User: The target is an HTH cro/C1-type domain-containing protein from Rhodobacterales.

Target sequence: MKNAETSTNDKYPYAEIGRRLRVLRETTGMNKADYAAICGYNYTRYINWESGHRRMMPDDAIILCEKFGVTLDFIYRGIEAQLPHSLLIAMSSKPRDKATKMSNETPE

Starting nanobody, numbered sequentially: QVQLVESGGGLVQAGGSLRLSCAASGFTISPFNMYWYRQAPGKEREWVAAILTFGNSIEYADSVKGRFTISRDNAKNTVYLQMNSLKPEDTAVYYCYVHLSGRYWGQGTQVTVSA

Advisor: All structures and binding effects discussed here are computed predictions, not measurements.

User: The first candidate edits the binder's Asn33 to Arg. This CDR1 asparagine only grazes target Phe68. What happens?

Advisor: Predicted affinity falls sharply, and the model finds no reliable placement for the binder. The site may have no room for a long, charged side chain.

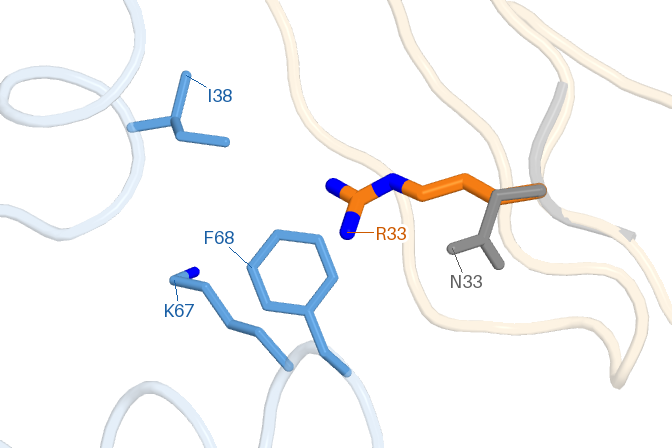
Asn33 to Arg, overlaid on the earlier pose near target Ile38, Lys67 and Phe68, with the old side chain gray, the new one orange and target residues blue. Only one of the repeated predictions is pictured each time, with dashes for its possible hydrogen bonds; the text follows the consensus of the predictions, so the two can differ.

User: What about Leu52 to Arg in CDR2, where the leucine rests against target Phe68?

Advisor: This is a far poorer predicted binder, with no dependable pose. A charge is probably a bad substitute for hydrophobic contact with the phenyl ring.

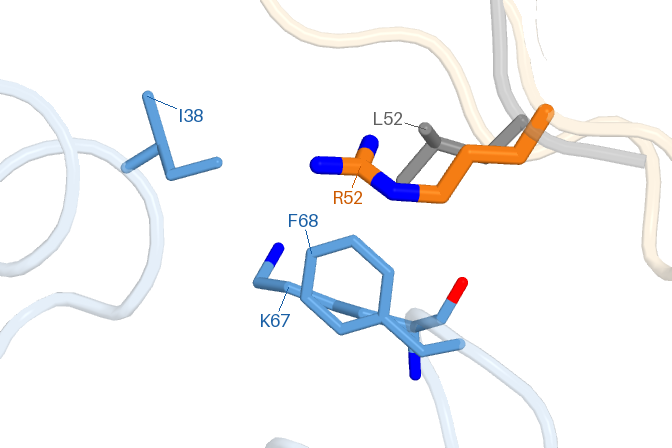
Leu52 to Arg, overlaid on the earlier pose beside target Ile38, Lys67 and Phe68.

User: In CDR3, Ser101 lightly brushes target Ile89 and Ser93. How does Ser101 to Gly fare?

Advisor: Predicted binding is stronger, and this candidate becomes the template. Gly101 forms a backbone-to-backbone hydrogen bond with target Ile89. The pose shifts, so binder Pro31 settles against target Ser86 while binder His99 loses its hydrogen bond to the target's Glu26 backbone. Removing the side chain likely lets the two main chains approach.

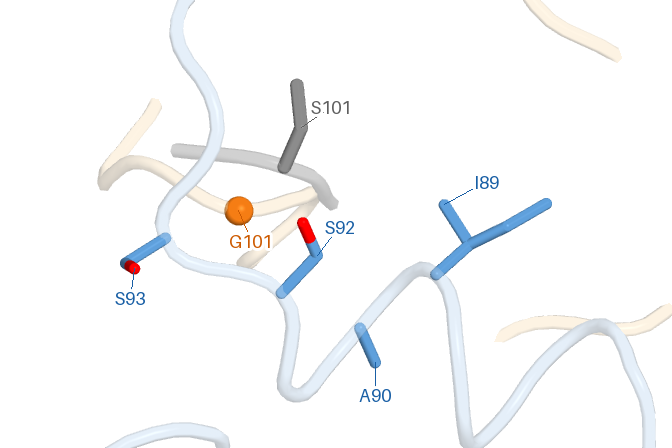
Ser101 to Gly, with the old binder overlaid on the new pose, near target Ile89, Ala90, Ser92 and Ser93.

User: On that template, what does Phe32 to Pro do? The CDR1 ring lies against target Ser86 and Ile89.

Advisor: It ranks far lower. Proline hardly reaches Ser86, and the binder moves. Its Leu52 gains contact with target Lys67, but Pro31 loses its backbone hydrogen bond to Ser86, and Phe54 leaves target Phe68 and Gly69. Proline probably both removes useful surface and distorts the loop.

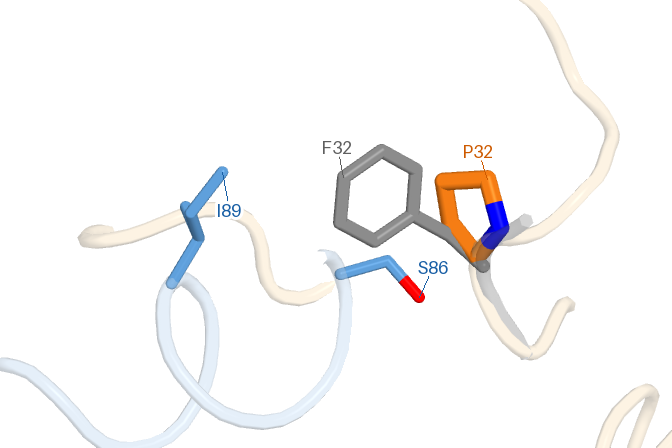
Phe32 to Pro, beside target Ser86 and Ile89.

User: Next door, Pro31 touches target Ser86 and hydrogen-bonds to it through the backbone. What about Pro31 to Thr?

Advisor: Predicted affinity falls. Threonine keeps the hydrogen bond but not the packing. In the shifted pose, binder Leu52 meets target Lys67 and binder Tyr97 bonds to the target's Thr27 backbone, without making up the difference. Proline's rigidity may help shape CDR1.

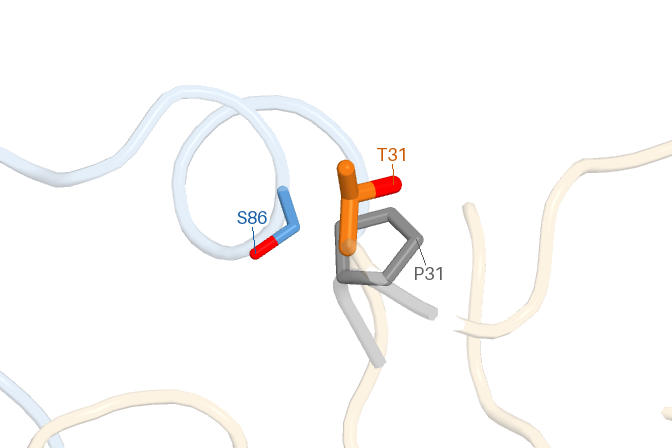
Pro31 to Thr, beside target Ser86.

User: His99 in CDR3 sits against target Thr27 and hydrogen-bonds to the Ala90 backbone. How does His99 to Ile compare?

Advisor: By the model, it is much less likely to bind. Isoleucine contacts both residues, but its side chain cannot hydrogen-bond. The pose changes, and binder Gly101 trades its bond with target Ile89 for one with Ser93. Histidine's polar ring seems to hold the loop in register.

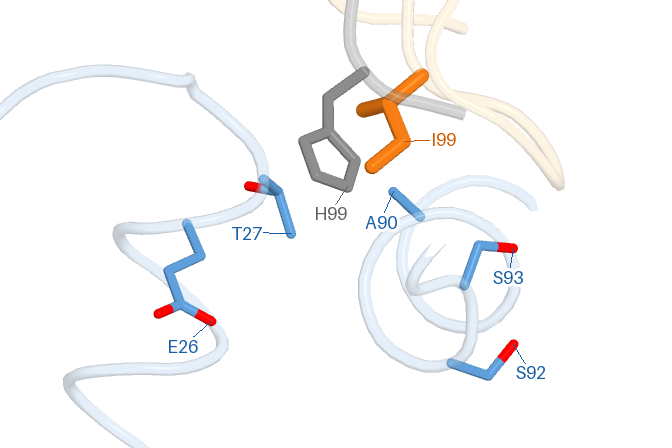
His99 to Ile, among target Glu26, Thr27, Ala90, Ser92 and Ser93.

User: Back at the binder residue that grazes target Phe68, what does Asn33 to Thr give?

Advisor: Predicted binding is far weaker, and no trustworthy pose emerges. Since small threonine fares like arginine, size alone is not the explanation. Asn33 may support the loop's shape, though its contacts don't show why it matters.

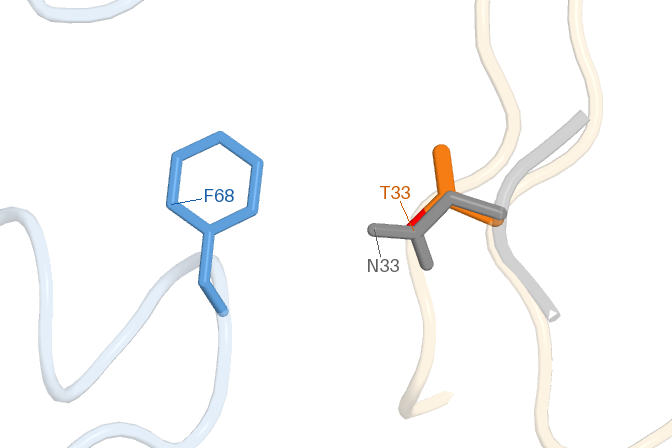
Asn33 to Thr, near target Phe68.

User: At the base of CDR3, Tyr97 covers target Thr28 and Gly29. What follows from Tyr97 to Arg?

Advisor: A large fall in predicted affinity. Arginine hydrogen-bonds to the Thr28 backbone, but the ring's packing is gone and the pose moves. Binder Tyr35 gains a bond to the target's Thr27 backbone yet leaves Met30, binder Tyr37 loses its bond to the Met30 backbone, and Pro31 comes off target Ser86. This patch appears to prefer a broad ring.

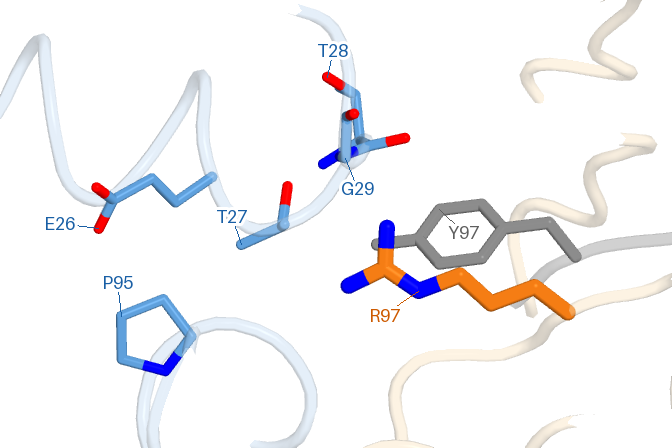
Tyr97 to Arg, with target Glu26, Thr27, Thr28, Gly29 and Pro95.

User: And Gly102 to Ile? This CDR3 glycine has only marginal contact with target Ser92.

Advisor: The candidate ranks lower. Isoleucine merely skims target Lys101 and Glu108, and the shifted binder loses Pro31's packing against target Ser86. Branching close to the backbone may strain the loop.

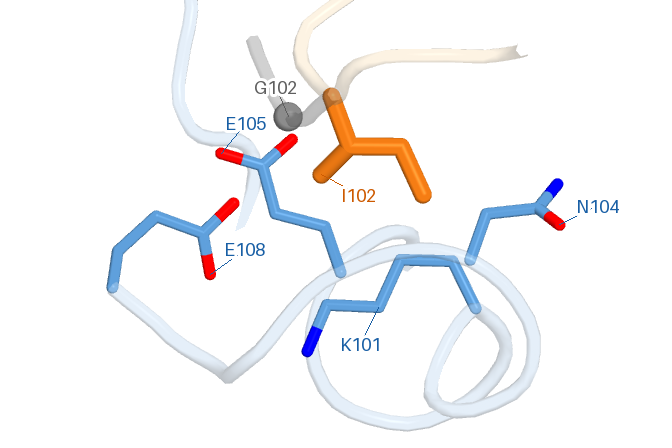
Gly102 to Ile, near target Lys101, Asn104, Glu105 and Glu108.

User: What about Gly102 to Leu, at that same spot near target Ser92?

Advisor: Predicted binding is essentially unchanged, and the template keeps glycine. Leucine just brushes target Pro95, while binder Tyr97 adds a bond to the target's Thr27 backbone. Leucine branches farther out than isoleucine, which may be why it is tolerated.

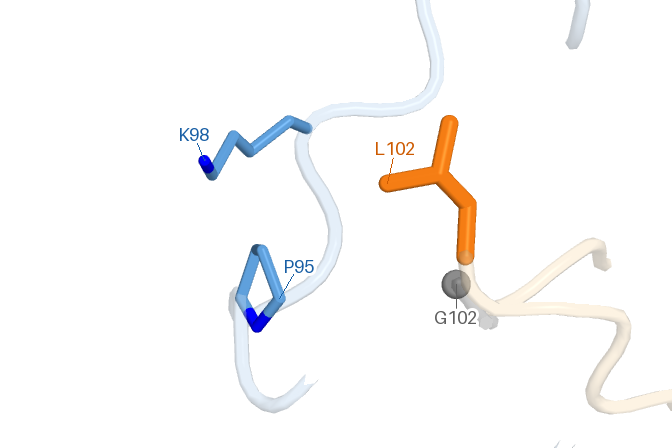
Gly102 to Leu, near target Pro95 and Lys98.

User: How does Tyr97 to His do, replacing the ring over target Thr28 and Gly29?

Advisor: It is a much poorer predicted binder. Histidine makes only faint contact with target Thr27, Thr28 and Gly29, although binder His99 now leans on target Glu26. The smaller, more polar ring probably covers too little.

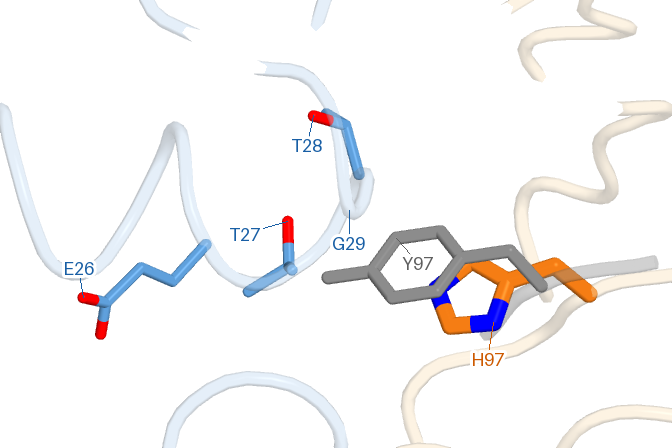
Tyr97 to His, beside target Glu26, Thr27, Thr28 and Gly29.

User: And Leu52 to Glu, at the binder's contact with target Phe68?

Advisor: Predicted affinity drops steeply, and the model cannot place the binder with confidence. Both charges fare badly here, suggesting that Phe68 needs a nonpolar partner.

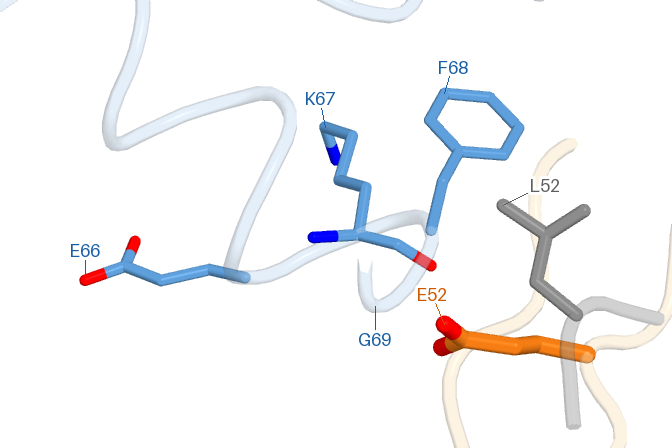
Leu52 to Glu, overlaid on the earlier pose near target Glu66, Lys67, Phe68 and Gly69.

User: What does Tyr97 to Trp do to the contact with target Thr28 and Gly29?

Advisor: It ranks about level with the template, which retains tyrosine. Tryptophan covers both residues and extends to Thr27, while binder Pro31 slips off target Ser86. A large aromatic seems sufficient, even without the hydroxyl.

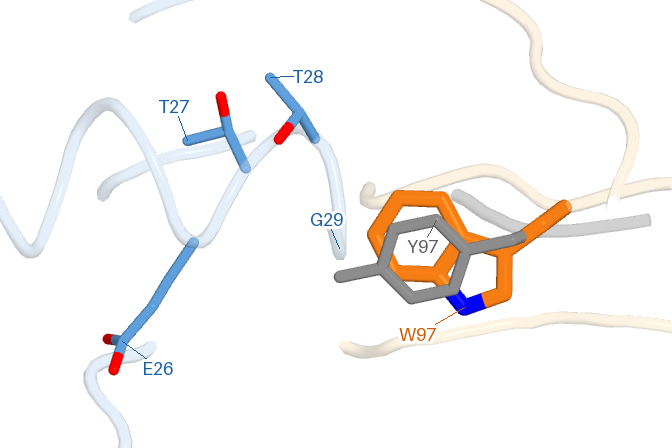
Tyr97 to Trp, beside target Glu26, Thr27, Thr28 and Gly29.

User: Leu100 in CDR3 is in slight contact with target Ile89 and Ala90. What about Leu100 to Asp?

Advisor: The model makes it far less likely to bind. Aspartate only skims target Ile89 and Arg96. The pose shifts, breaking binder Gly101's bond to Ile89 and Pro31's packing against target Ser86. A charge beside hydrophobic Ile89 probably unsettles the loop.

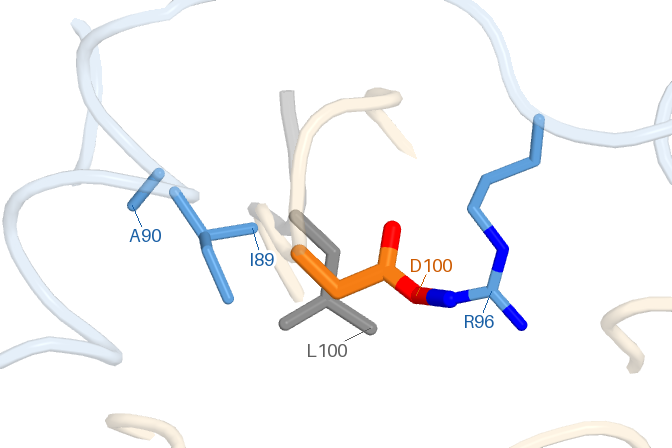
Leu100 to Asp, near target Ile89, Ala90 and Arg96.

User: In CDR2, Phe54 nestles against target Phe68, Gly69 and Pro84. How does Phe54 to Tyr fare?

Advisor: Predicted binding is weaker. Tyrosine keeps Phe68 and Gly69 but touches Glu66 instead of Pro84, and binder Tyr37 loses its packing against target Gly29. The hydroxyl finds no hydrogen bond to the target and may displace the ring.

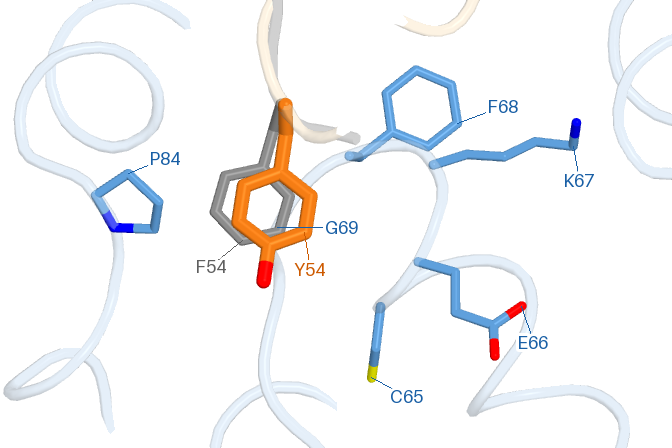
Phe54 to Tyr, among target Cys65, Glu66, Lys67, Phe68, Gly69 and Pro84.

User: Its neighbor Gly55 scarcely reaches target Glu66. What does Gly55 to Ser do?

Advisor: Predicted affinity rises, and the edit joins Gly101 in the template. Serine rests against target Lys67 and hydrogen-bonds to its backbone, while binder Leu100 now packs against target Ile89. A small polar side chain likely reaches an available backbone partner without crowding it.

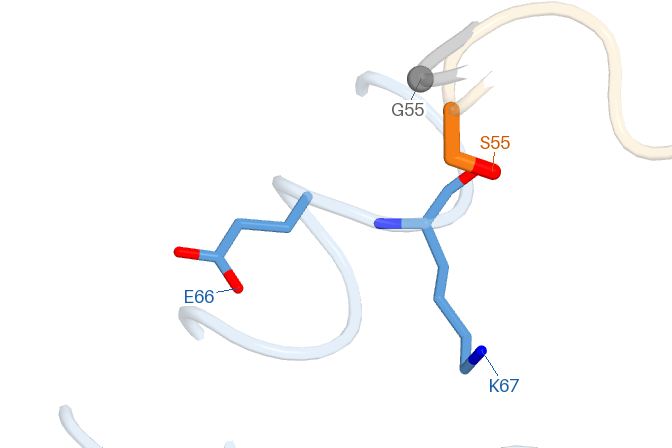
Gly55 to Ser, beside target Glu66 and Lys67.

User: With that template, what about Tyr97 to Leu, over target Thr28 and Gly29?

Advisor: It ranks lower. Leucine keeps only a light touch on both residues. Hydrophobic character alone apparently cannot replace a wide, flat ring.

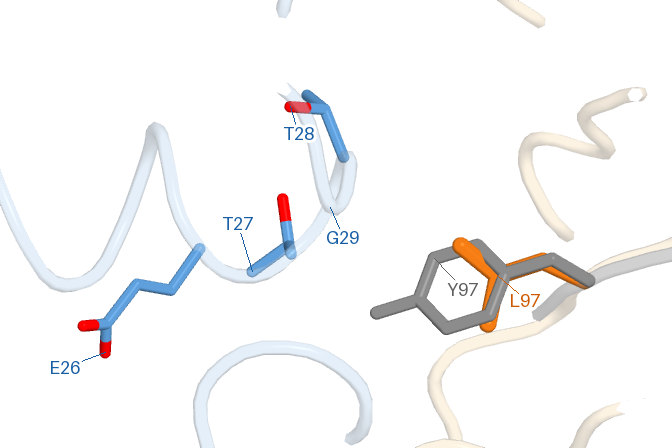
Tyr97 to Leu, beside target Glu26, Thr27, Thr28 and Gly29.

User: And Tyr97 to Asn, at the same contact with target Thr28 and Gly29?

Advisor: Predicted binding is much weaker. Asparagine makes no lasting contact with the target, probably because it is too short and polar to cover this patch.

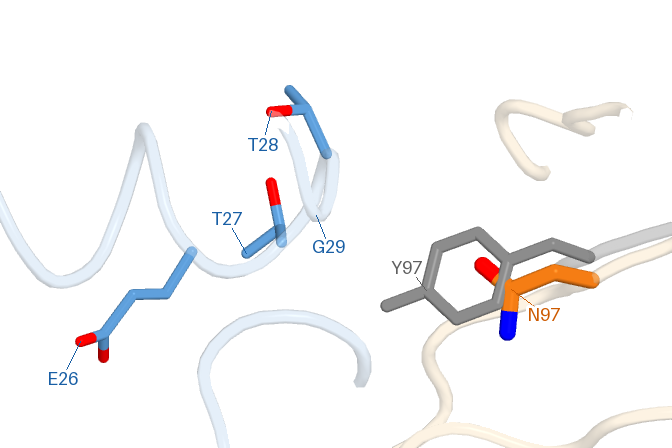
Tyr97 to Asn, near target Glu26, Thr27, Thr28 and Gly29.

User: Which design is best overall, and what does this target want?

Advisor: The template carrying Ser101 to Gly and Gly55 to Ser is a far better predicted binder than the start, with a confidently modelled interface.

Its sequence is: QVQLVESGGGLVQAGGSLRLSCAASGFTISPFNMYWYRQAPGKEREWVAAILTFSNSIEYADSVKGRFTISRDNAKNTVYLQMNSLKPEDTAVYYCYVHLGGRYWGQGTQVTVSA

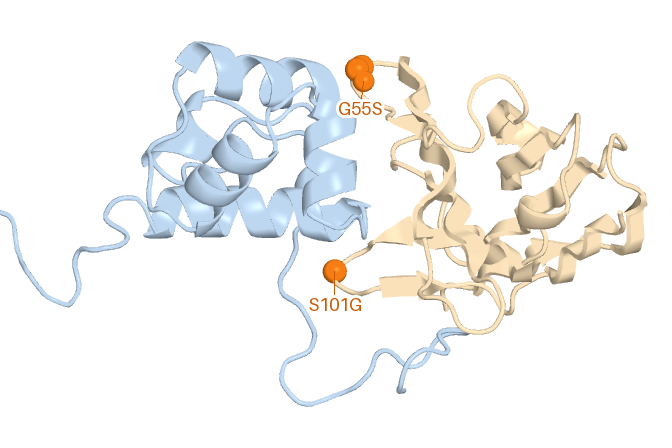
The final complex, with the target pale blue, the binder pale orange and side chains that differ from the start as orange spheres.

Around target Thr28 to Met30, the predictions favor a large aromatic at binder position 97, either tyrosine or tryptophan. Binder Tyr35 and Tyr37 share this patch, and Trp47 covers target Met30, Asp34 and Ile38, though these three are untested.

Around target Lys67 and Phe68, they favor nonpolar Leu52 and Phe54 on the binder, with small, polar Ser55 bonding to the target backbone. Binder Glu59, also untested, forms a salt bridge with Lys67.

Along target Ser86 to Ala90, they favor the binder's rigid Pro31, aromatic Phe32, hydrogen-bonding His99, hydrophobic Leu100 and a glycine at 101 that lets the backbones meet.

On the binder, the predictions argue against charge at 52, aspartate at 100, smaller or charged replacements for Tyr97, proline at 32, a hydroxyl on Phe54 and isoleucine at 99 or 102. They also favor keeping Asn33, despite how little of the target it touches.